Ribonuclease P protein component from Enterococcus faecalis is the target, and the binder is a 72-residue minibinder.

Target sequence: MKKSYRVKKEKEFQQVFNKKQSCANRRFVVYVLEKPQQAHFRVGISVGKKIGNAVTRNAVKRKIRASLFQLKDRISPEIDFIVIARPGLEKLSSEEVKANLTHVLNLAKILDVREGIE
Starting binder sequence: EDYFDEDDSDIIERLIMQAYSDELPELEKELEEILKSGNFDDMTPEQWAFLDFYEETNPEAGKLFEKYVEEN

The predicted pose of the binder on its target:
């Protein structure tokens, strides 16, 4: 995933969380901030210490990034969102991770949504 | 200096805590209720972040959560 698709600045993370707009399922939480006229979405990924050691967390991050890459054409461009892994995600296959991520993004109403933007 | 050596989870937890600063007394009460009941099923992201912060000075809270995960 390209660097331009990442939320990087602390102020930008803070703006997303200050909105307090979240959705969750058993494996993920997502926070969303609408960004009108943004050309493509931006995403932050959090895999915390409760998931496991560094090797496990990196494996989980790779699965999440791969899932986001496969979903990228279905994700609304006018948003910043933060994906937070919940405990238990480390036990899932790549397909299960993608399925759970797809589900929570749909709950957040940022998947397969057309708002008349280019 | 490597663009993938970042760990955003610590920053994200702190920023969630900052975003909910006016709600911290309520989050503490909510977490205390969760710890008493042992029901961790539907914790919100802000409650997760607060638990991580809280257990740094209250390690028994982390042990209770780990015990719950083992049983479920």
């Amino acid at each position: 995933m390209k660097k331009s698709y990442r939320v990087k600045k602390e102020k930008e993370f803070q703006q997303v969380f200050n909105k307090k707009q979240s959705c969750a399922n058993r494996r993920f939480v997502v926070y969303v901030l609408e960004k009108p006229q943004q050309a493509h979405f931006r995403v932050g990924i959090s895999v915390g210490k409760k998931i496991g050691n560094a090797v496990t967390r990196n494996a989980v991050k790779r699965k999440i990034r791969a899932s986001l890459f496969q979903l990228k054409d279905r994700i609304s461009p006018e948003i910043d969102f933060i994906v937070i892994a919940r405990p238990g995600l480390e036990k899932l296959s790549s397909e299960e991770v993608k399925a759970n991520l797809t589900h929570v993004l749909n709950l957040a109403k940022i998947l397969d949504v057309r708002e008349g933007i280019e | 200096e490597d663009y993938f050596d970042e760990d955003d989870s610590d920053i994200i937890e702190r920023l969630i805590m900052q975003a909910y600063s006016d709600e911290l007394p309520e989050l503490e009460k909510e977490l205390e209720e969760i710890l008493k009941s042992g029901n961790f099923d539907d914790m919100t992201p802000e409650q997760w972040a607060f638990l991580d912060f809280y257990e740094e000075t209250n390690p028994e809270a982390g042990k209770l959560f780990e015990k719950y995960v083992e049983e479920n």

Every structure and every change in binding described here is a computational model's prediction, not something anyone has observed in an experiment.

## Candidate 1: E23D

This mutation in the binder's first helix is predicted to be neutral against the starting design, which stays the working design. Glu23 forms a salt bridge with the target's Lys20, and Asp23 keeps it. Both side chains are acidic, so the shorter one probably still satisfies the lysine. Small new contacts from binder Pro45 to Ser22 and Trp48 to Arg86 don't shift the prediction.

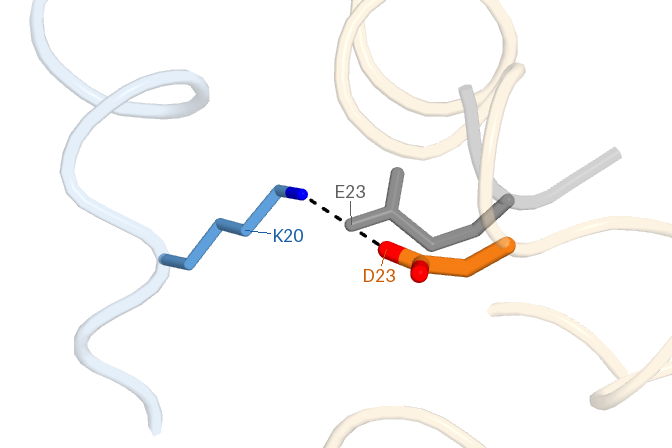
E23D beside target Lys20, with the old side chain in gray, the new one in orange and the target's residues in blue. Only one of the repeated predictions is pictured each time, with dashes for its possible hydrogen bonds; only those that persist from model to model count as bonds in the text.

## Candidate 2: S9N, A19L, Y20L

Together these three helix 1 mutations are predicted to be deleterious, and none is kept. In the working design Ser9 lies near target Ser46, Val47 and Gly48, Ala19 sits against Phe17 and Asn18, and Tyr20 lies against Lys20. The model can't place the changed residues reliably. One plausible factor is bulk, since leucine is much larger than alanine at position 19, but the three aren't separated.

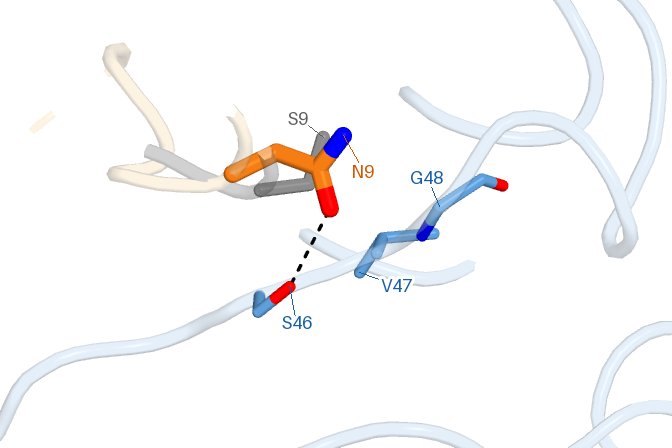
S9N near target Ser46, Val47 and Gly48.

## Candidate 3: D8E, S9N, L15R, Y20Q

This helix 1 set is computed to be highly unfavorable, so the working design is unchanged. Asp8 pairs with target Arg6, while Leu15 sits among Glu10, Phe13, Gln14 and Phe17. No trustworthy pose comes back for the variant. L15R puts a charge beside two phenylalanines, which may contribute, though the blame can't be divided among four mutations.

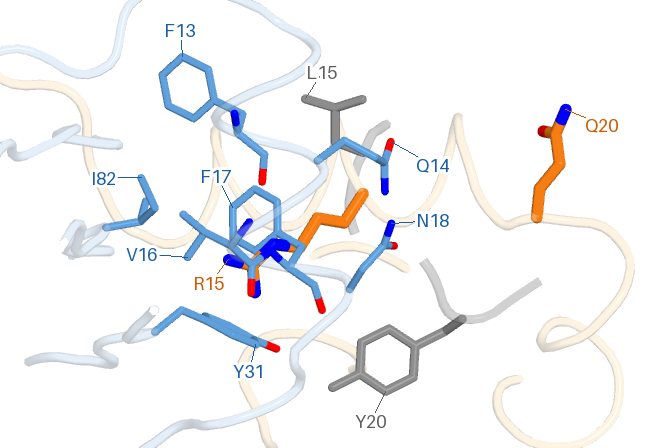
L15R and Y20Q, laid onto the earlier design's pose, near target Phe13, Phe17, Asn18 and Tyr31.

## Candidate 4: E23Y, P45T, L51A

The trio is predicted to destabilize the complex and is dropped. Before the change, Glu23 pairs with target Lys20, Pro45 (helix 2) rests on Val29 and Tyr31, and Leu51 only grazes Lys50. The new contacts can't be read with any confidence. E23Y does remove a negative charge facing a lysine, which E23D preserved, so that loss may be part of the problem.

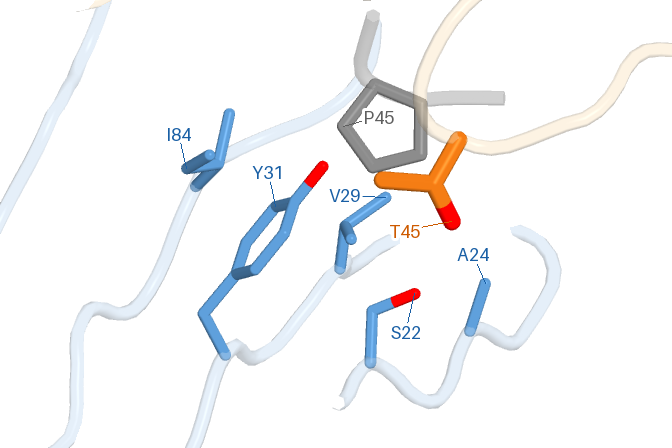
P45T, laid onto the earlier design's pose, near target Ser22, Val29 and Tyr31.

## Candidate 5: Q18R, Y20R, E55L

Another combination, another setback: these three are predicted to be harmful, and the working design stands. Gln18 has only a slight contact with target Gln14, Tyr20 lies on Lys20, and Glu55 forms a salt bridge with Lys50. The model gives no dependable pose. Y20R would set one positive charge near another, and E55L gives up a charge pair, so electrostatics is a reasonable suspect.

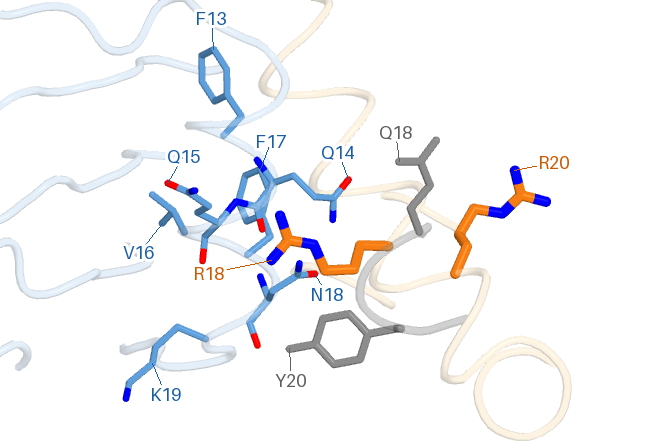
Q18R and Y20R, laid onto the earlier design's pose, near target Gln14, Phe17 and Asn18.

## Candidate 6: Y3L

On its own, this loop mutation is predicted to be harmless but no improvement, so Tyr3 stays. Tyr3 makes only marginal contact with target Arg6, and Leu3 lies against Lys3 instead. One weak contact at the edge replaces another, which probably explains the flat result.

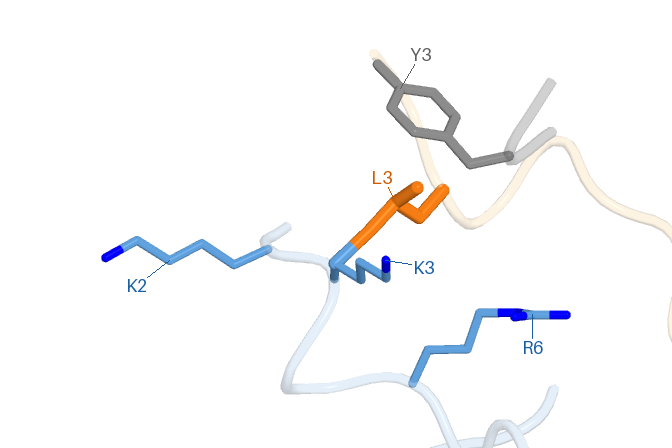
Y3L near target Lys2, Lys3 and Arg6, with the old binder laid onto the new pose.

## Candidate 7: L15A

This single mutation is predicted to be beneficial, and Ala15 enters the working design. Leu15 contacts target Glu10, Phe13, Gln14 and Phe17; Ala15 keeps all but Glu10. Nearby, Ile11 now reaches Glu10 and Phe13, and Asp5 gains a salt bridge with Arg65. A smaller side chain here may let its neighbors settle closer. Because the mutation stands alone, the predicted gain belongs to it.

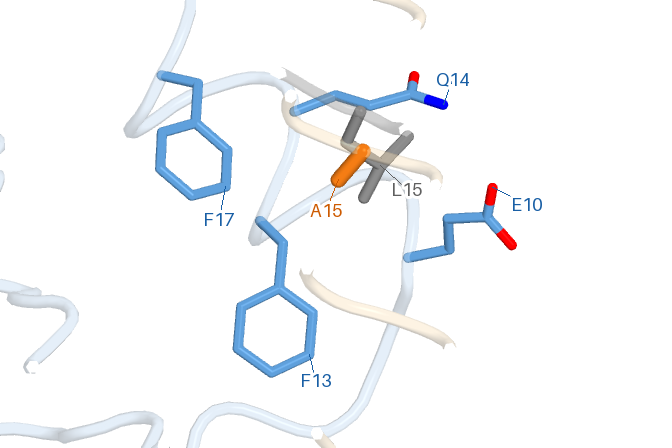
L15A against target Glu10, Phe13, Gln14 and Phe17.

## Candidate 8: I11R, E56D, F65Y

As a group, these are predicted to be advantageous, and all three are carried forward. Arg11 keeps Ile11's contacts with target Phe13 and Glu10 and adds a hydrogen bond to the backbone of Lys8. Asp56, like Glu56, has no steady contact. Tyr65 (helix 3) stays on Pro87 but leaves Lys50. Salt bridges from Asp5 to Arg65 and Glu55 to Lys50 disappear, while Asp52 gains one with Arg86. Arginine's charge suits a spot beside Glu10, but the group shares the credit.

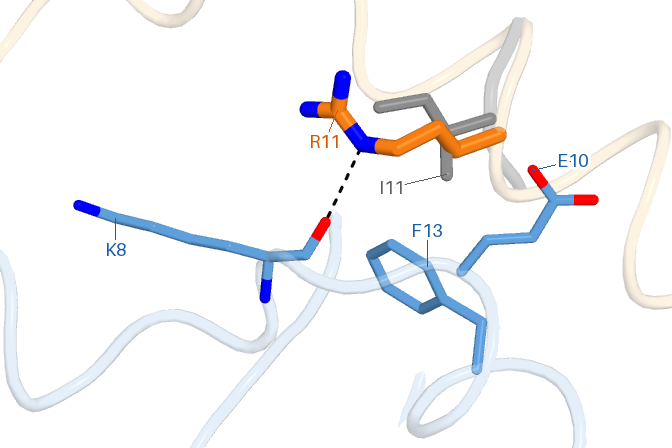
I11R near target Lys8, Glu10 and Phe13.

## Candidate 9: E1D, D2E, A15K, E46K

Against the improved working design, this set is predicted to be severely damaging, and nothing is kept. Ala15 sits on target Phe13, Gln14 and Phe17, and Glu46 lies loosely near Lys20, Ser22 and Tyr31. The model finds no convincing pose. E1D and D2E preserve charge, whereas A15K brings charge to a largely aromatic patch and E46K puts a lysine near a lysine. Those two look the likelier culprits, without proof.

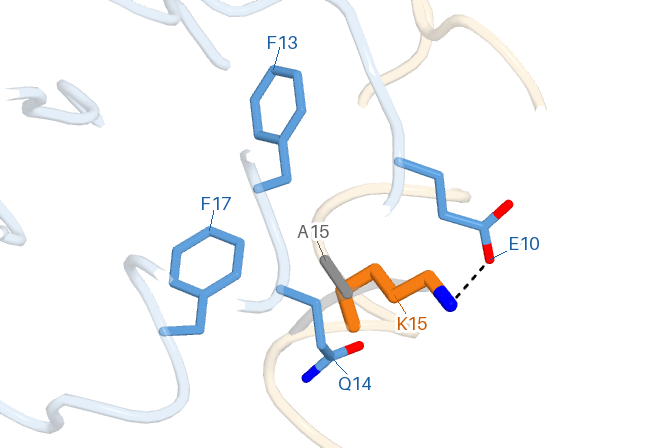
A15K near target Glu10, Phe13, Gln14 and Phe17.

## Candidate 10: I16E, A19Q, Y20N

These mutations are computed to be very unfavorable, leaving the working design as it was. Ile16 lies against target Phe17 and Tyr31, Ala19 against Phe17 and Asn18, and Tyr20 against Lys20 and Tyr31, with a hydrogen bond to Tyr31. None of the replacements gets a reliable placement. Swapping a greasy side chain for a charged one beside Phe17 probably hurts, but the individual shares are unknown.

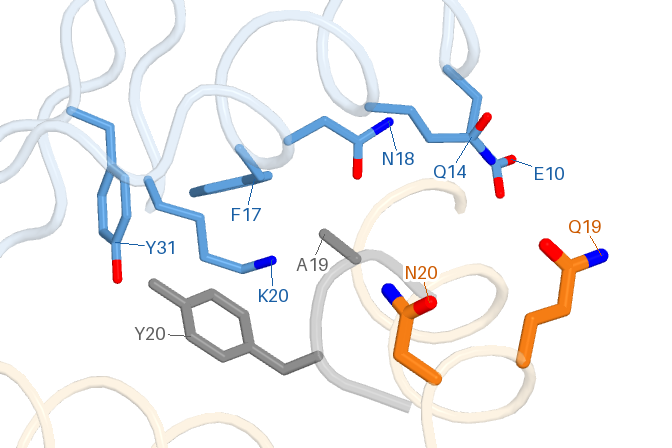
A19Q and Y20N, laid onto the earlier design's pose, near target Phe17, Asn18, Lys20 and Tyr31.

## Candidate 11: E1F, A19N, Y65T

The combination is predicted to destabilize the complex strongly and is discarded. Asn19 looks fine on paper: it stays on target Phe17 and Asn18 and adds hydrogen bonds to Asn18 and Lys20. Elsewhere, Thr65 loses Tyr65's contact with Pro87, Phe1 finds no steady partner, and Glu23 and Tyr54 lose their links to Lys20 and Lys50. Losing the aromatic ring at 65 may matter, but it isn't tested alone.

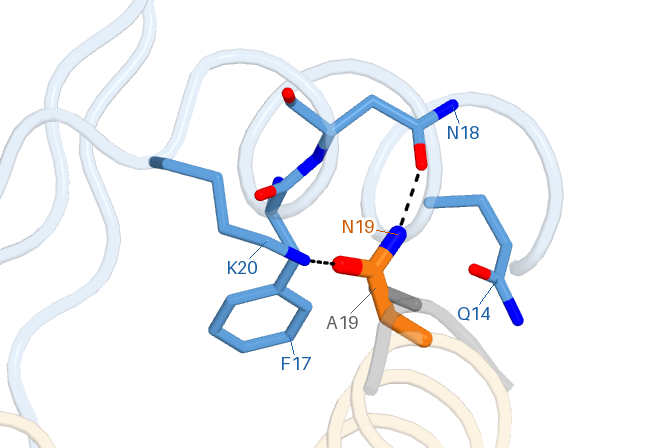
A19N near target Gln14, Phe17, Asn18 and Lys20.

## Candidate 12: I16F

Alone, this mutation is predicted to be neutral, so Ile16 remains for now. Phe16 keeps the contact with target Phe17 but gives up Tyr31, and the salt bridge between Glu23 and Lys20 goes too. One hydrophobic side chain replaces another, and the retained contact with Phe17 may offset the losses.

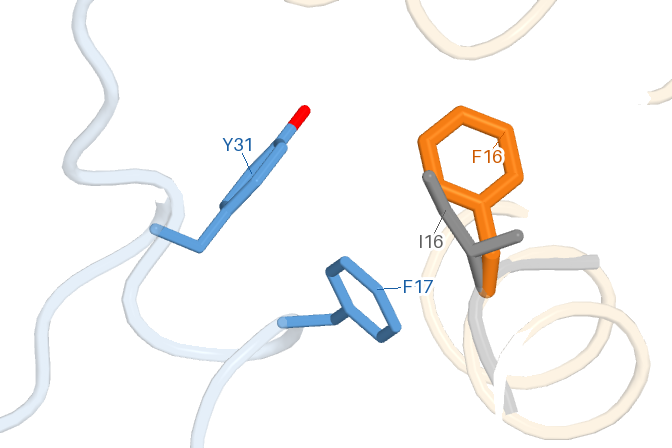
I16F near target Phe17 and Tyr31.

## Candidate 13: L51S, F53G, Y54H, V69I

This foursome is predicted to be heavily damaging and goes no further. Phe53 lies on target Ile84, Val69 on Pro87, and the backbones of Tyr54 and Val69 bond to Lys50 and Arg26. No pose can be trusted for the variant. F53G removes the whole side chain facing Ile84, a likely cost, though three other mutations come with it.

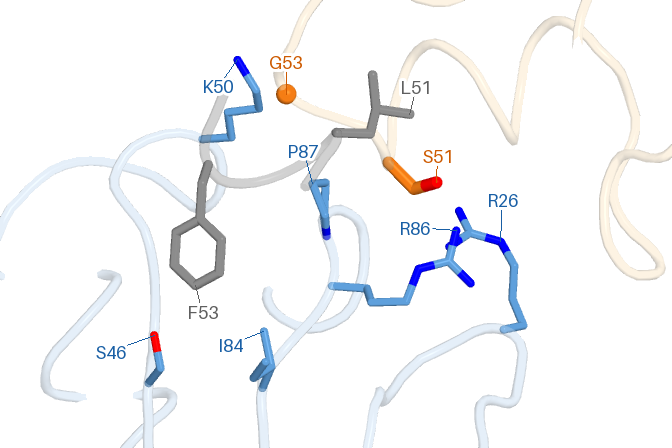
L51S and F53G, laid onto the earlier design's pose, near target Lys50, Ile84 and Pro87.

## Candidate 14: I16F, Q18K, P45A, G62S

The set is predicted to be helpful, and all four mutations join the working design. Phe16 again keeps target Phe17 and loses Tyr31. Lys18 stays on Gln14 and gains a salt bridge with Glu10, a natural match of opposite charges. Ala45 retains Ser22 and Cys23 but not Ala24, and Ser62 touches nothing steadily. Since I16F alone was neutral, the gain probably needs at least one of the others; which one is unresolved.

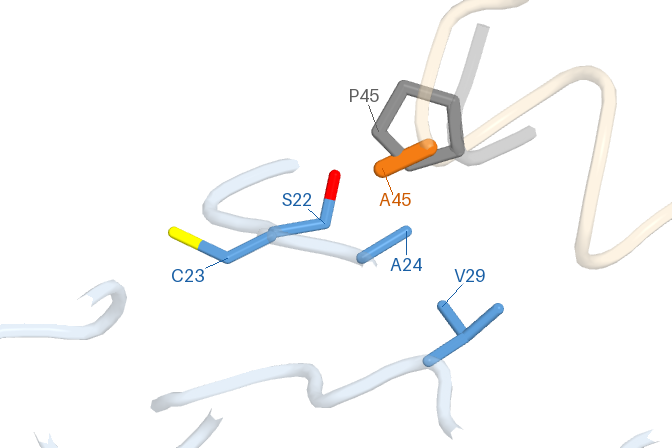
P45A near target Ser22, Cys23, Ala24 and Val29.

## Candidate 15: D8E, N39R, K63R

These three are predicted to stabilize the complex further, and all are carried forward. Glu8 keeps the salt bridge with target Arg6 and adds a hydrogen bond to the backbone of Ile45 plus contact with that residue. Arg39 and Arg63 have no steady target contact, as before. The longer acidic side chain probably helps by reaching more of the target, but it isn't isolated.

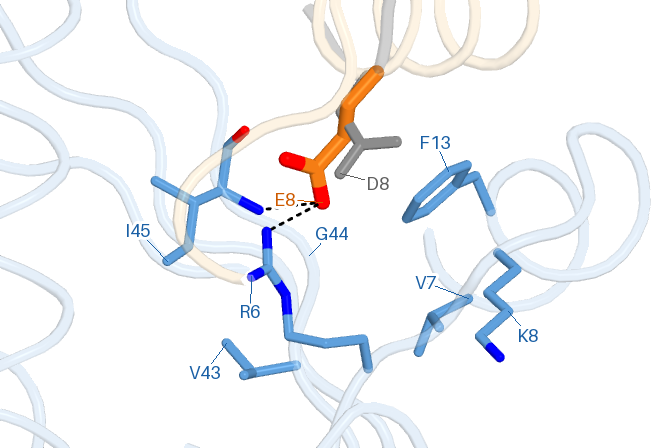
D8E near target Arg6, Gly44 and Ile45.

## Candidate 16: F4Y, R11L, A19D

Here the verdict is strongly deleterious by prediction, and the working design holds. Asp19 keeps target Phe17 and Asn18 and gains polar links to Asn18 and Lys20. Meanwhile Leu11 loses Arg11's hydrogen bond to the Lys8 backbone and its contact with Glu10, and Tyr4 trades Lys61 for Asn58. The added contacts at 19 evidently don't rescue the set; losing arginine's charge near Glu10 may weigh against it.

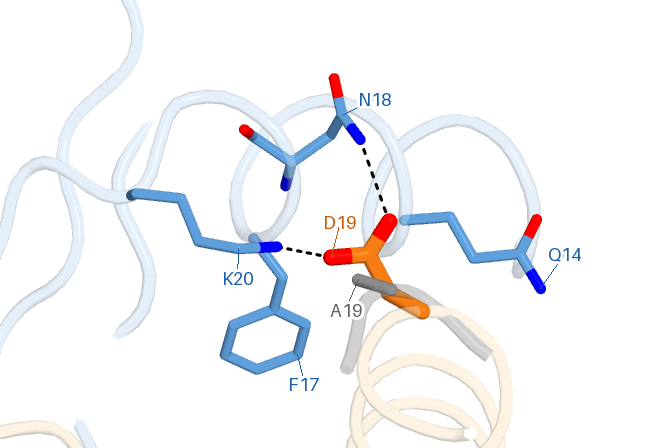
A19D near target Gln14, Phe17, Asn18 and Lys20.

## Candidate 17: E8D, A15L, N72Q

Two of these mutations restore starting residues, and the set is computed to be markedly unfavorable. Nothing changes in the working design. Asp8 loses target Arg6 and Ile45, and Gln72 loses Asn72's hydrogen bonds to Arg26 and Arg27. Leu15 actually gains contacts, including Glu10, yet the whole pose shifts. This agrees with L15A, where fewer contacts at 15 came with a better prediction, so leucine's bulk may again be unwelcome.

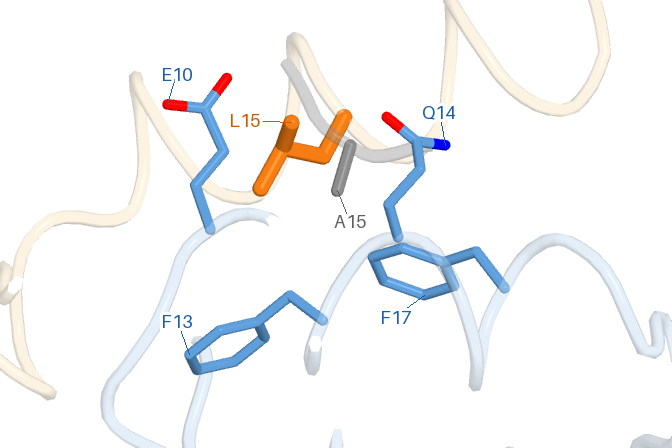
A15L against target Glu10, Phe13, Gln14 and Phe17.

## Candidate 18: R14Y, W48F, N72L

The trio is predicted to be harmful, and none of it is kept. Tyr14 still touches target Glu10 but can't keep Arg14's salt bridge, and Lys18 loses its own bridge to Glu10. Phe48 stays on Arg86, as Trp48 does. Leu72 drops the hydrogen bonds to Arg26 and Arg27. Lost charge pairing and polar contact fit the decline, without ranking the three.

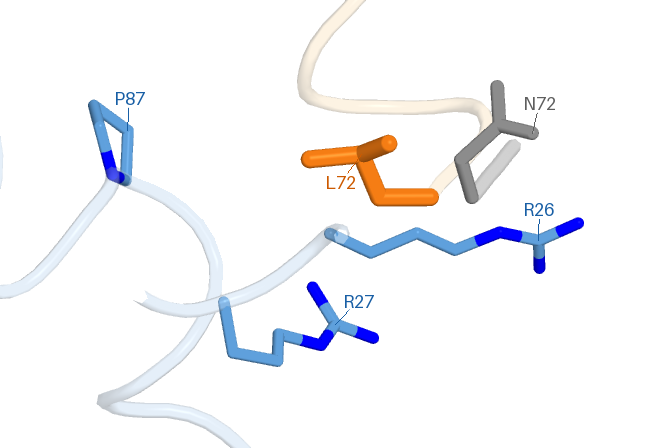
N72L near target Arg26, Arg27 and Pro87.

## Candidate 19: R11Y, I12L, V69Y

This set is predicted to be severely destabilizing, and the working design remains in place. Tyr11 stays on target Glu10 and Phe13 but loses the hydrogen bond to the Lys8 backbone. Leu12 no longer touches Gly44 or Ile45, Tyr69 leaves Pro87, and Glu8 loses Ile45. Arginine's missing charge at 11 is one plausible cost among several.

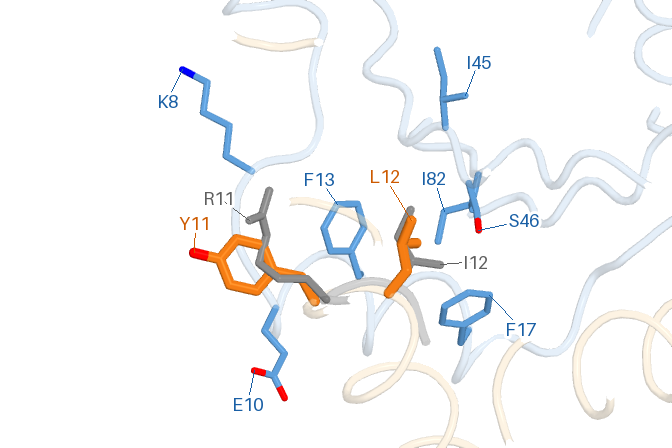
R11Y and I12L near target Lys8, Glu10, Phe13, Phe17 and Ile45.

## The overall best

Candidate 15 finishes as the best design, and it is predicted to be far better than the start.

Final binder sequence: EDYFDEDESDRIERAFMKAYSDELPELEKELEEILKSGRFDDMTAEQWAFLDFYEDTNPEASRLYEKYVEEN

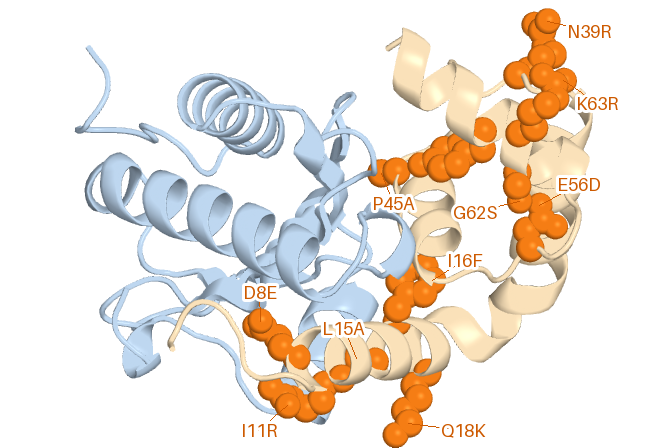
The whole final complex, with the target in pale blue, the binder in pale orange and the side chains that differ from the start as orange spheres.

## What this target wants from a binder

The predictions favor a first helix that carries most of the interface. Against target Phe13 and Phe17, they favor Ile at 12, Ala at 15, and Ile or Phe at 16. The case for Ala15 is the firmest, because L15A was tested alone; Arg, Lys and Leu there appear only in losing sets. Ala19 and Tyr20 also look worth keeping, since every set that changes either one does worse, even when new polar contacts form at 19.

Around that patch, charge should complement the target: Glu8 for Arg6, and Arg11, Arg14 and Lys18 near Glu10. The support is suggestive, as these mutations always came in groups. The Glu23 salt bridge with Lys20 seems dispensable, being absent from the final design.

At the other end, the predictions favor a small residue at 45, Trp48 on Arg86, Phe53 on Ile84, Tyr65 and Val69 on Pro87, and Asn72 bonding to Arg26 and Arg27. What to avoid, with due doubt, is charge or extra bulk at 15, charge at 16, and trading away Arg11 or Asn72.